The target is a 3'-5' exonuclease from Bacteroidota, possibly a single domain of the protein.

Target sequence: MFEESITKEALAELPLHAFDGKIVLVDRIDQLEAAVNYLKKQDILGFDTETKPSFKRGQVNKVALLQLSTSEKAFIFRINKLGLPDELKAILADPEIGKIGVAIRDDIKALQKINRFVPSGFVELQDEVKEYGIQDFSLKKITGIVLGFRISKSQRLSNWEAEHLTDAQLSYAATDAWVSCEIFNSLTTAQS

Starting minibinder, 63 residues: VNEFDDDDPDDDDELLVDFIAFYLEEARAQGADVDSPAVQAQAIKLGKEYVERRRERRERRRR

Folding the sequences together gives this model.
Amino acid sequence: MFEESITKEALAELPLHAFDGKIVLVDRIDQLEAAVNYLKKQDILGFDTETKPSFKRGQVNKVALLQLSTSEKAFIFRINKLGLPDELKAILADPEIGKIGVAIRDDIKALQKINRFVPSGFVELQDEVKEYGIQDFSLKKITGIVLGFRISKSQRLSNWEAEHLTDAQLSYAATDAWVSCEIFNSLTTAQS
Amino acid sequence: VNEFDDDDPDDDDELLVDFIAFYLEEARAQGADVDSPAVQAQAIKLGKEYVERRRERRERRRR
Repeated sequence: MFEESITKEALAELPLHAFDGKIVLVDRIDQLEAAVNYLKKQDILGFDTETKPSFKRGQVNKVALLQLSTSEKAFIFRINKLGLPDELKAILADPEIGKIGVAIRDDIKALQKINRFVPSGFVELQDEVKEYGIQDFSLKKITGIVLGFRISKSQRLSNWEAEHLTDAQLSYAATDAWVSCEIFNSLTTAQS
Repeated sequence: VNEFDDDDPDDDDELLVDFIAFYLEEARAQGADVDSPAVQAQAIKLGKEYVERRRERRERRRR
């Protein structure tokens, strides 16, 4: 059974974890086939996006990153360089591949502004966790409650459109997608 | 996560500090004198507006 909620103080006491598997940065079209061939075979993917923050009310930058992750590999697609090619749209539209994330409606809409697709197979963790008595809905708090560790927020407001992403940016982006996958796996295992 | 995915009111104070730091780093990259009072004041103003936009979004979702 999971705790209903976690305080900021309790969360801060948990050990800090980051994804320690393979991070695959995809910023060229010739890398796409290998990434898609791996991802399309999976039943469940952690899903997230990153967007450079805007300084003005009403101004919204286009999505810079799409992350799709398993427990072993996290793929970071630079959408600001690739667009949203048909091979990626096919994964996002495939009802047989679960894409698991938090607050995904906004992520989906942002991706649809790049290139239109019909989303299928998406799972909103904010809804799923309610089935387990959880009443905290940020990714970081859900991670603490379900997985027992905390994750960094240090890169949440950074330039995701930078020519070269730093190791810290890559680790942050990969970790957010990865924990979405791990949360879903943990929830479904807990159900007996 | 994008700028609204991990919206938690417990974070608003840290979010303001983080936004100011982000704004100043971007301003420096574009050649601004980030130590000037005008740049500092703009960073604070925009940071407060950013946190308020997040607060307004939370209220709209509650309906």

The target's site combines acidic residues (Asp48, Glu50, Asp106, Asp107, Asp176), basic residues (including Lys8, Lys140, Lys141, Lys153 and Arg156) and loops bearing hydrophobic Phe55 and Leu157. The binder presents an N-terminal loop and two helices. All structures and binding outcomes here are computed, and none has been measured. Each step makes substitutions in the reference, the best binder so far, which is initially the starting design.

Problem 1. How do Phe19Met and Tyr23Met in helix 1, with Arg57Tyr in helix 2, affect the design?

Solution. Predicted affinity decreases. Met19 keeps its contact with the target's Leu157 but loses Phe55, while Met23 still reaches Phe55. Tyr57 trades a salt bridge to target Asp106 for a hydrogen bond. Reduced aromatic packing and lost charge pairing could both contribute.

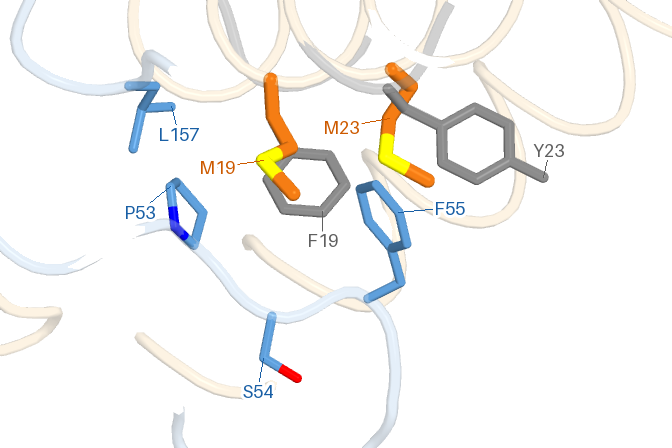
Phe19Met and Tyr23Met near target Phe55 and Leu157, with old side chains gray, new ones orange and target residues blue. Each close-up shows one of several predicted models, with close polar atoms joined by dashes; some don't hold up in repeat predictions, and the text doesn't count them.

Problem 2. What follows from Glu3Leu in the loop, with Asp18Tyr and Glu26Tyr in helix 1?

Solution. The variant scores below the reference. Leu3 finds no lasting partner. Tyr18 lies against the target's Lys153 and Ser154, and Tyr26 against its Phe55, but the former salt bridges to target Arg156 and Lys52 are gone. The rings apparently do not repay the loss.

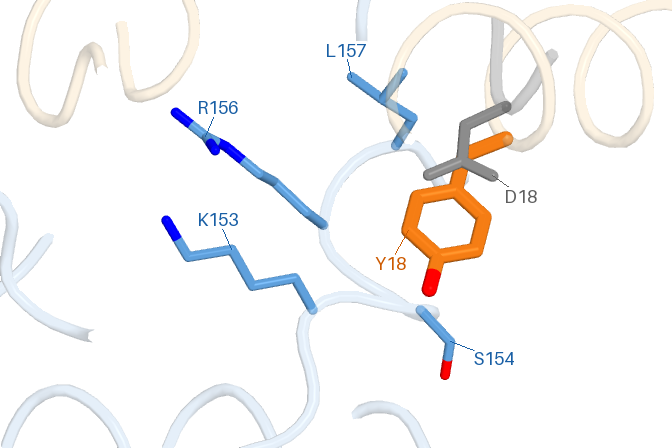
Asp18Tyr beside target Lys153, Ser154 and Arg156.

Problem 3. How does the binder fare with loop substitutions Asp6Tyr and Asp8Glu, plus Phe19Val?

Solution. The predicted effect is negative. Asp6 and Asp8 had gripped the target's stretch from Ser138 to Lys141 through hydrogen bonds and salt bridges. Tyr6 goes to target Arg156 instead, and the longer Glu8 sits near like-charged target Asp136. Val19 keeps its partners, so the loop is the likelier cause.

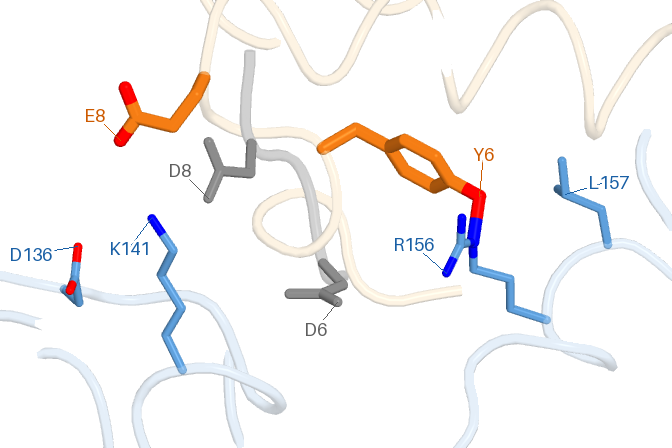
Asp6Tyr and Asp8Glu with target Asp136, Lys141 and Arg156, the old binder overlaid on the new pose.

Problem 4. What happens with Glu3Trp, together with Asp11Arg and Leu15Ile in helix 1?

Solution. The combination is predicted to be damaging. Asp11 had paired with the target's Lys153 and Arg156, so Arg11 probably turns attraction into repulsion. The pose shifts, Ile15 meets target Arg156 in place of Leu157, and Trp3 only grazes target Asp106.

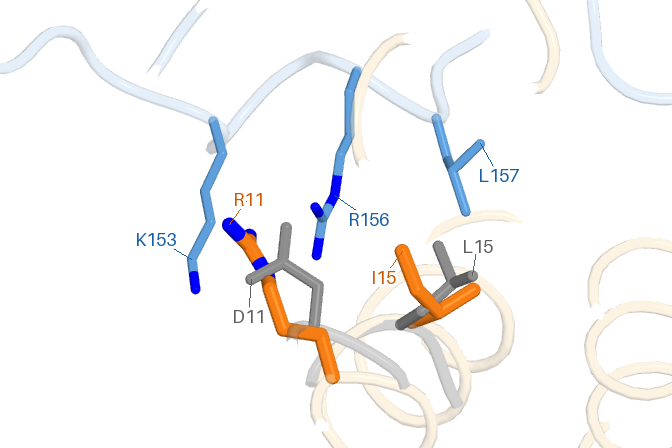
Asp11Arg and Leu15Ile near target Lys153, Arg156 and Leu157.

Problem 5. What is the effect of Asp8Ser, Glu14Phe in helix 1 and Tyr50Phe in helix 2?

Solution. Predicted affinity decreases sharply. Ser8 gives up the bonds to target Ser138 and Lys141, Phe14 cannot pair with target Lys153, and binder Asp11 loses its bridge to target Arg156. Phe50 still rests on target Leu157. Stripping acids from a basic surface is the likely cost.

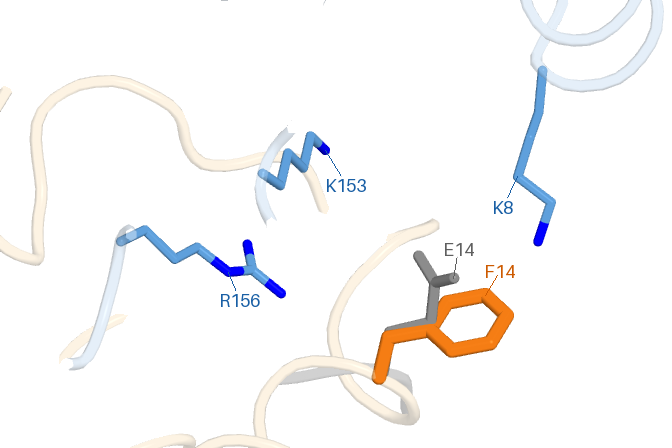
Glu14Phe near target Lys8, Lys153 and Arg156.

Problem 6. How do Asp5Asn in the loop, Leu15Ile and Asp18Glu compare?

Solution. Predicted affinity increases, and this becomes the reference. Asp5 had sat close to the target's acidic Asp48 and Asp107, whereas neutral Asn5 hydrogen-bonds to target Asp107 and the Ala103 backbone. Ile15 covers both target Arg156 and Leu157, and Glu18 preserves the bridge to Arg156. Relief of repulsion is plausible, though not isolated.

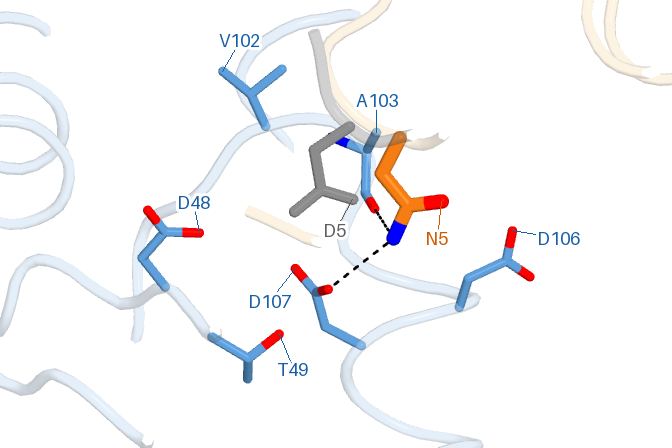
Asp5Asn among target Asp48, Ala103 and Asp107.

Problem 7. What results from Val1Thr and Phe4Met in the loop, with Arg57Leu?

Solution. They are predicted to be tolerated, and the reference stays. Thr1 keeps a backbone bond to target Glu50 but moves from Asp48 toward the target's Thr51, Arg156 and Leu157. Neither Phe4 nor Met4 has a steady partner. Leu57 loses target Asp106, but binder Arg61 pairs with it, perhaps compensating.

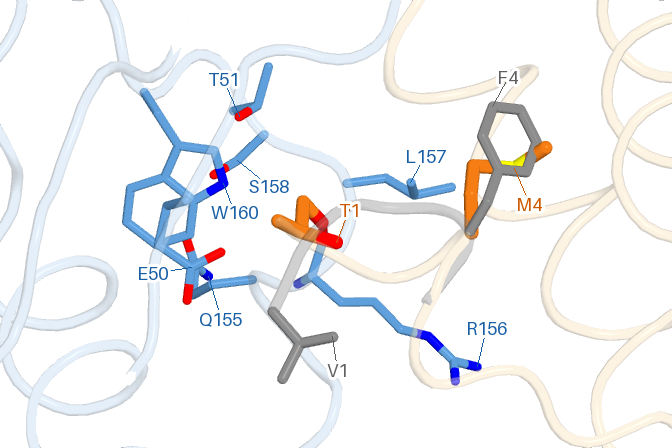
Val1Thr and Phe4Met with target Glu50, Thr51 and Arg156, the old binder overlaid on the new pose.

Problem 8. Where do Glu3Pro, Asp6Ala and Glu14Gln leave the design?

Solution. It scores below the reference. Pro3 moves from the target's Pro53 onto Arg156 and Leu157. Ala6 lacks Asp6's hydrogen bond to the target Leu139 backbone, and Gln14 forfeits salt bridges to target Lys8, Lys153 and Arg156. The missing carboxylates seem the likeliest explanation.

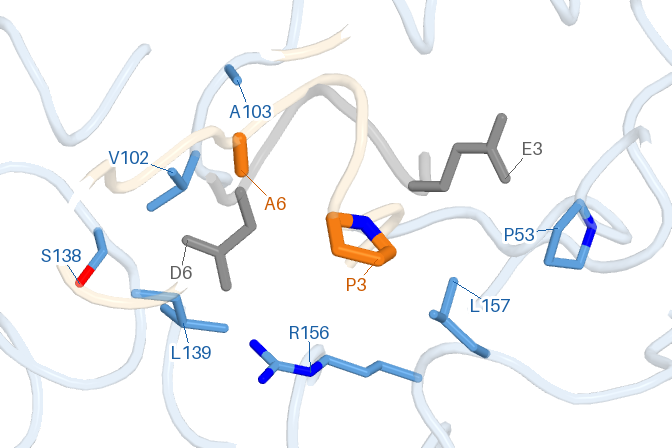
Glu3Pro and Asp6Ala with target Pro53, Leu139, Arg156 and Leu157.

Problem 9. What do Val1Arg, Asp13Glu, Leu46Ala and Lys48Arg do?

Solution. Predicted affinity is essentially unchanged, so none is kept. Arg1 adds a salt bridge to target Asp48, while the small Ala46 in helix 2 nearly loses touch with target Phe55. Gain and loss may cancel. Binder positions 13 and 48 make no steady contact before or after.

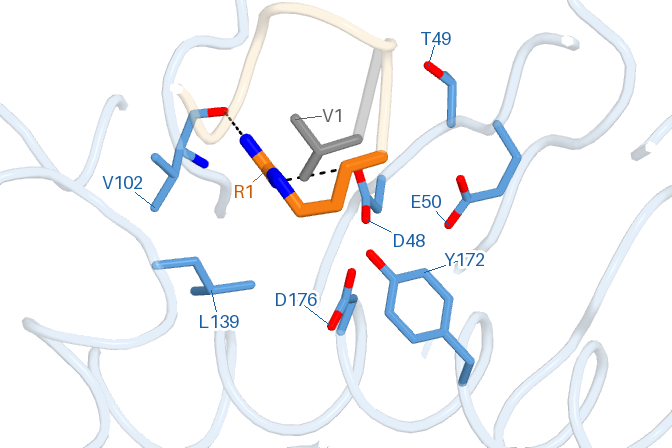
Val1Arg among target Asp48, Glu50 and Asp176.

Problem 10. What is the outcome of Glu14Gln, Tyr50Phe and Arg57Gln?

Solution. The predicted effect is negative. Gln14 again gives up the target's basic cluster, and Gln57 loses the bridge to target Asp106. Phe50 stays on target Leu157. Since step 7 tolerates a neutral residue 57, position 14 is the stronger suspect, although the missing hydroxyl at 50 may matter.

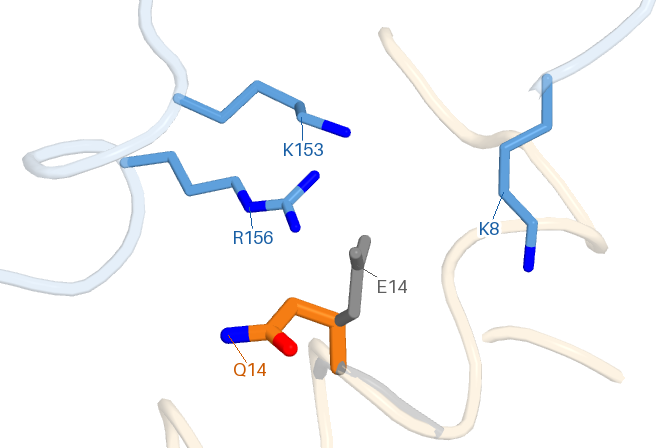
Glu14Gln near target Lys8, Lys153 and Arg156.

Problem 11. How does the design respond to Val1Thr, Glu14Asp, Phe19Met and Leu46Val?

Solution. The set is predicted to be advantageous and becomes the reference. Thr1's backbone bonds to target Asp48 and Glu50, as Val1's did, and now also to Tyr172 and Asp176. The shorter Asp14 stays charged but bridges only to target Lys8. Met19 keeps target Phe55 without Leu157, and Val46 retains Phe55. Better seating of the N-terminus may help, though Thr1 sits differently in step 7.

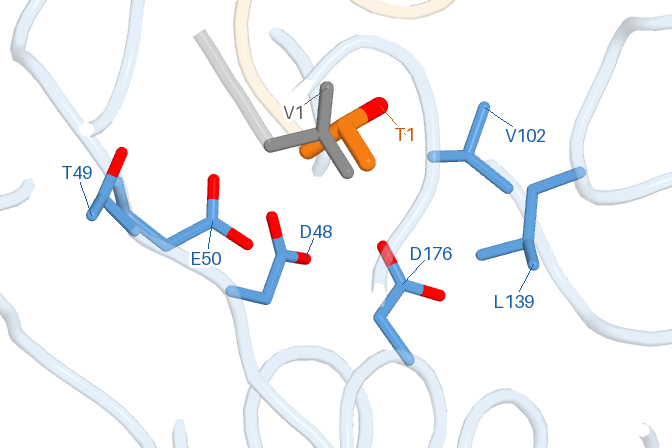
Val1Thr among target Asp48, Glu50 and Asp176.

Problem 12. What comes of Asp11Lys and Phe22Arg in helix 1, with Glu56Lys in helix 2?

Solution. The variant scores far below the reference, and no reliable binding arrangement emerges. Asp11 had paired with the target's Lys140, Lys153 and Arg156, and Glu56 with its Arg57. Phe22 had nestled among target residues including Pro53, Phe55 and Leu157. Reversed charges and a lost aromatic anchor could each be responsible.

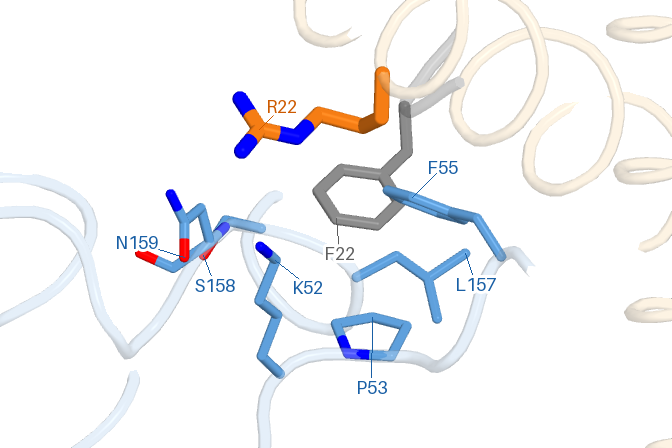
Phe22Arg with target Pro53, Phe55 and Leu157.

Problem 13. What is the effect of Thr1His and Asn2Tyr in the loop, with Arg61Lys in helix 2?

Solution. The predicted effect is neutral, and the reference stands. His1 keeps backbone bonds to target Asp48 and Glu50 but loses those to Tyr172 and Asp176. Tyr2 gains packing around target Val60 and Asp107, while Lys61 drops the bridge to target Asp106. These shifts may offset each other.

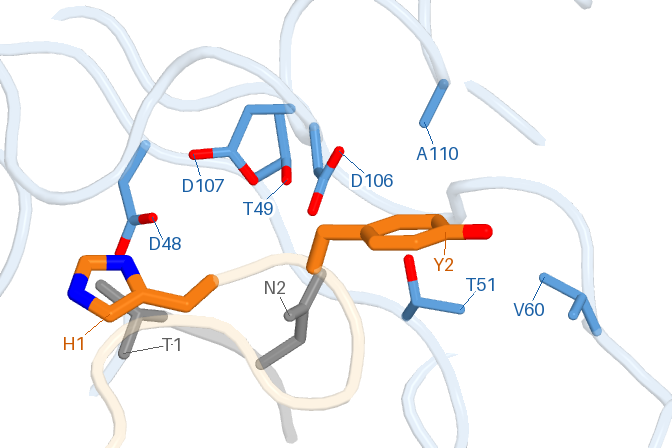
Thr1His and Asn2Tyr near target Asp48, Val60 and Asp107.

Problem 14. How do Asn2Ser, Glu3Asn and Glu26Pro fare?

Solution. They are predicted to be tolerated but are not kept. Pro26 abandons target Lys52 and Phe55, Asn3 leaves target Pro53, and binder Thr1 loses target Asp48 and Glu50. New contacts may compensate: Ser2 bonds to the backbone of target Thr51 and Arg156, and binder Phe4 settles against target Asp106 and Asp107.

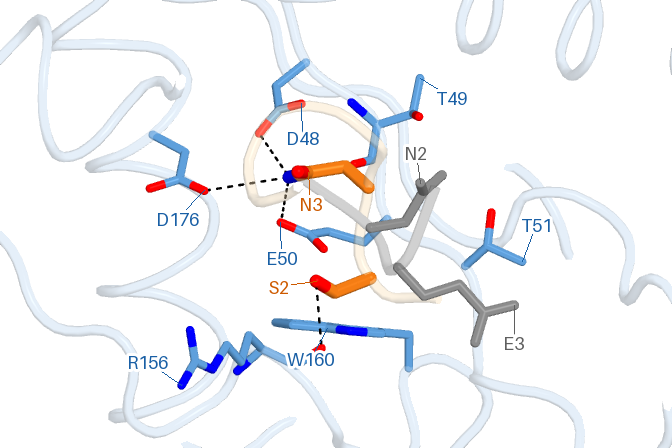
Asn2Ser and Glu3Asn near target Glu50, Thr51 and Arg156.

Problem 15. What follows from Glu3Pro, with Glu49Asp and Glu52Gln in helix 2?

Solution. This variant scores above the reference and replaces it. Pro3 leaves target Pro53 for Arg156 and Leu157, as in step 8, but here the binder's acids at 6 and 14 remain. Asp49 forms a salt bridge to target Arg57 that Glu49 lacked, while Gln52 stays peripheral. Proline's rigidity and the new bridge could both help.

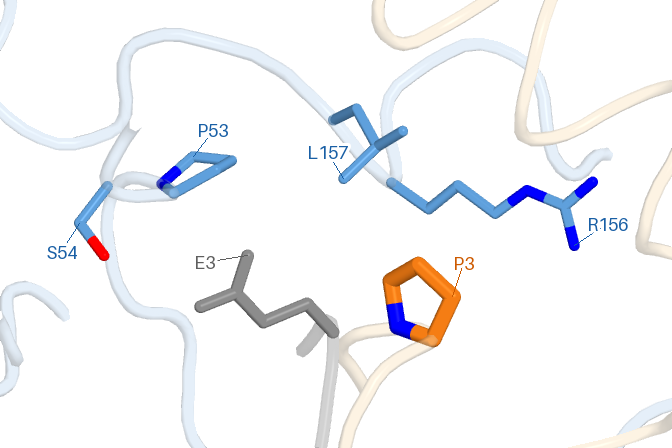
Glu3Pro with target Pro53, Arg156 and Leu157.

Problem 16. What happens with Thr1Arg, Asp14Glu, Ala27Met and Tyr50Phe?

Solution. Predicted affinity decreases. Arg1 pairs with target Asp48 and Asp107 but loses backbone bonds to Asp48 and Tyr172, and binder Pro3 leaves target Arg156. Glu14 switches from target Lys8 to Lys153 and Arg156. Met27 only brushes target Phe55, and Phe50 keeps target Leu157. These contacts do not clearly explain the decline.

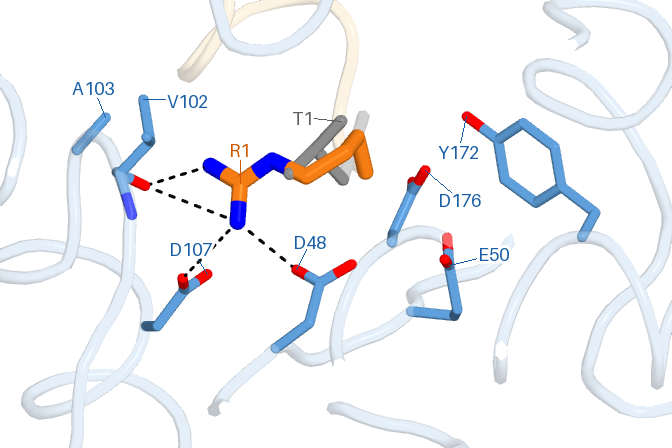
Thr1Arg among target Asp48, Asp107 and Asp176.

Problem 17. How do Asn5Ser and Asp6Ser in the loop, with Arg53Phe in helix 2, compare?

Solution. They are predicted to be damaging. Ser5 loses the packing on target Asp106, Ser6 lets go of target Ser138 and Leu139, and binder Pro3 slips off target Arg156 and Leu157. Phe53 exchanges a hydrogen bond to the target Ser54 backbone for packing on Gly58 and Val60. Poorer loop anchoring is a reasonable inference.

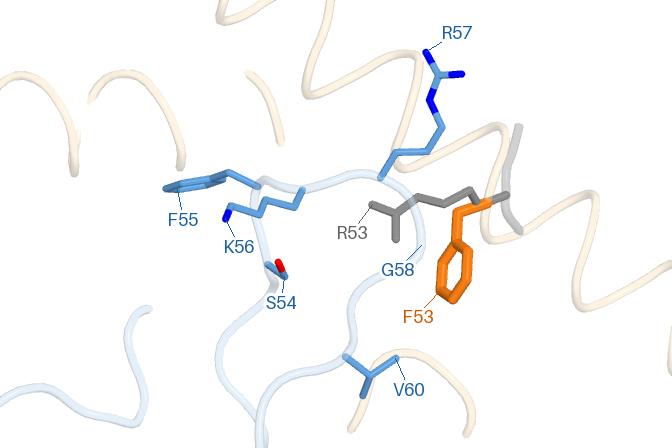
Arg53Phe near target Ser54, Arg57, Gly58 and Val60.

The best design overall comes from step 15 and carries the substitutions of steps 6, 11 and 15. It scores far above the start, with a confidently predicted interface.

Final sequence: TNPFNDDDPDDDDDILVEMIAFYLEEARAQGADVDSPAVQAQAIKVGKDYVQRRRERRERRRR

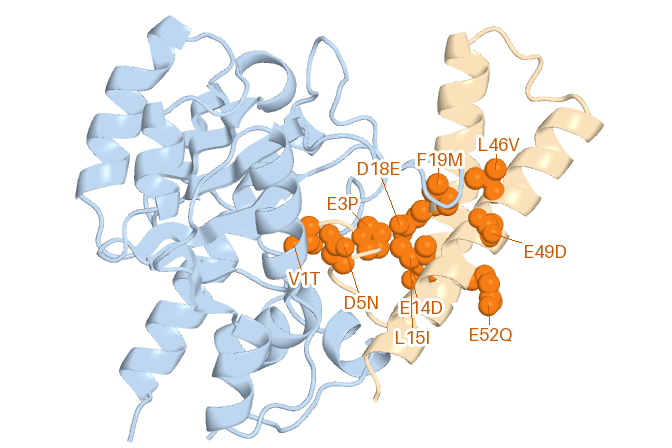
The final complex, with the target pale blue, the binder pale orange and side chains that differ from the start as orange spheres.

The predictions favor an acidic face toward the target's Lys8, Lys140, Lys141, Lys153 and Arg156, supplied by aspartates at binder positions 8, 10, 11 and 14 and glutamate at 18. Binder Asp6 adds a hold on the target's Leu139 backbone. Near the target's acidic pocket they favor neutral, polar Thr1 and Asn5, with Pro3 resting on target Arg156 and Leu157, although positions 1 to 3 accept several side chains.

Around the target's Phe55 and Leu157, the favored surface is hydrophobic or aromatic: binder Ile15, Met19, Phe22, Tyr23, Val46 and Tyr50. At the rim, binder Asp49 and Glu56 pair with target Arg57, and binder Arg57 and Arg61 with target Asp106.

The predictions argue against replacing binder Asp6 or Asp8, neutralizing position 14, putting positive charge at 11 or 22, and probably leaving an acid at 5. Every variant with Tyr50Phe also scores lower, for no evident reason. Because substitutions always come in groups, each of these preferences remains an inference.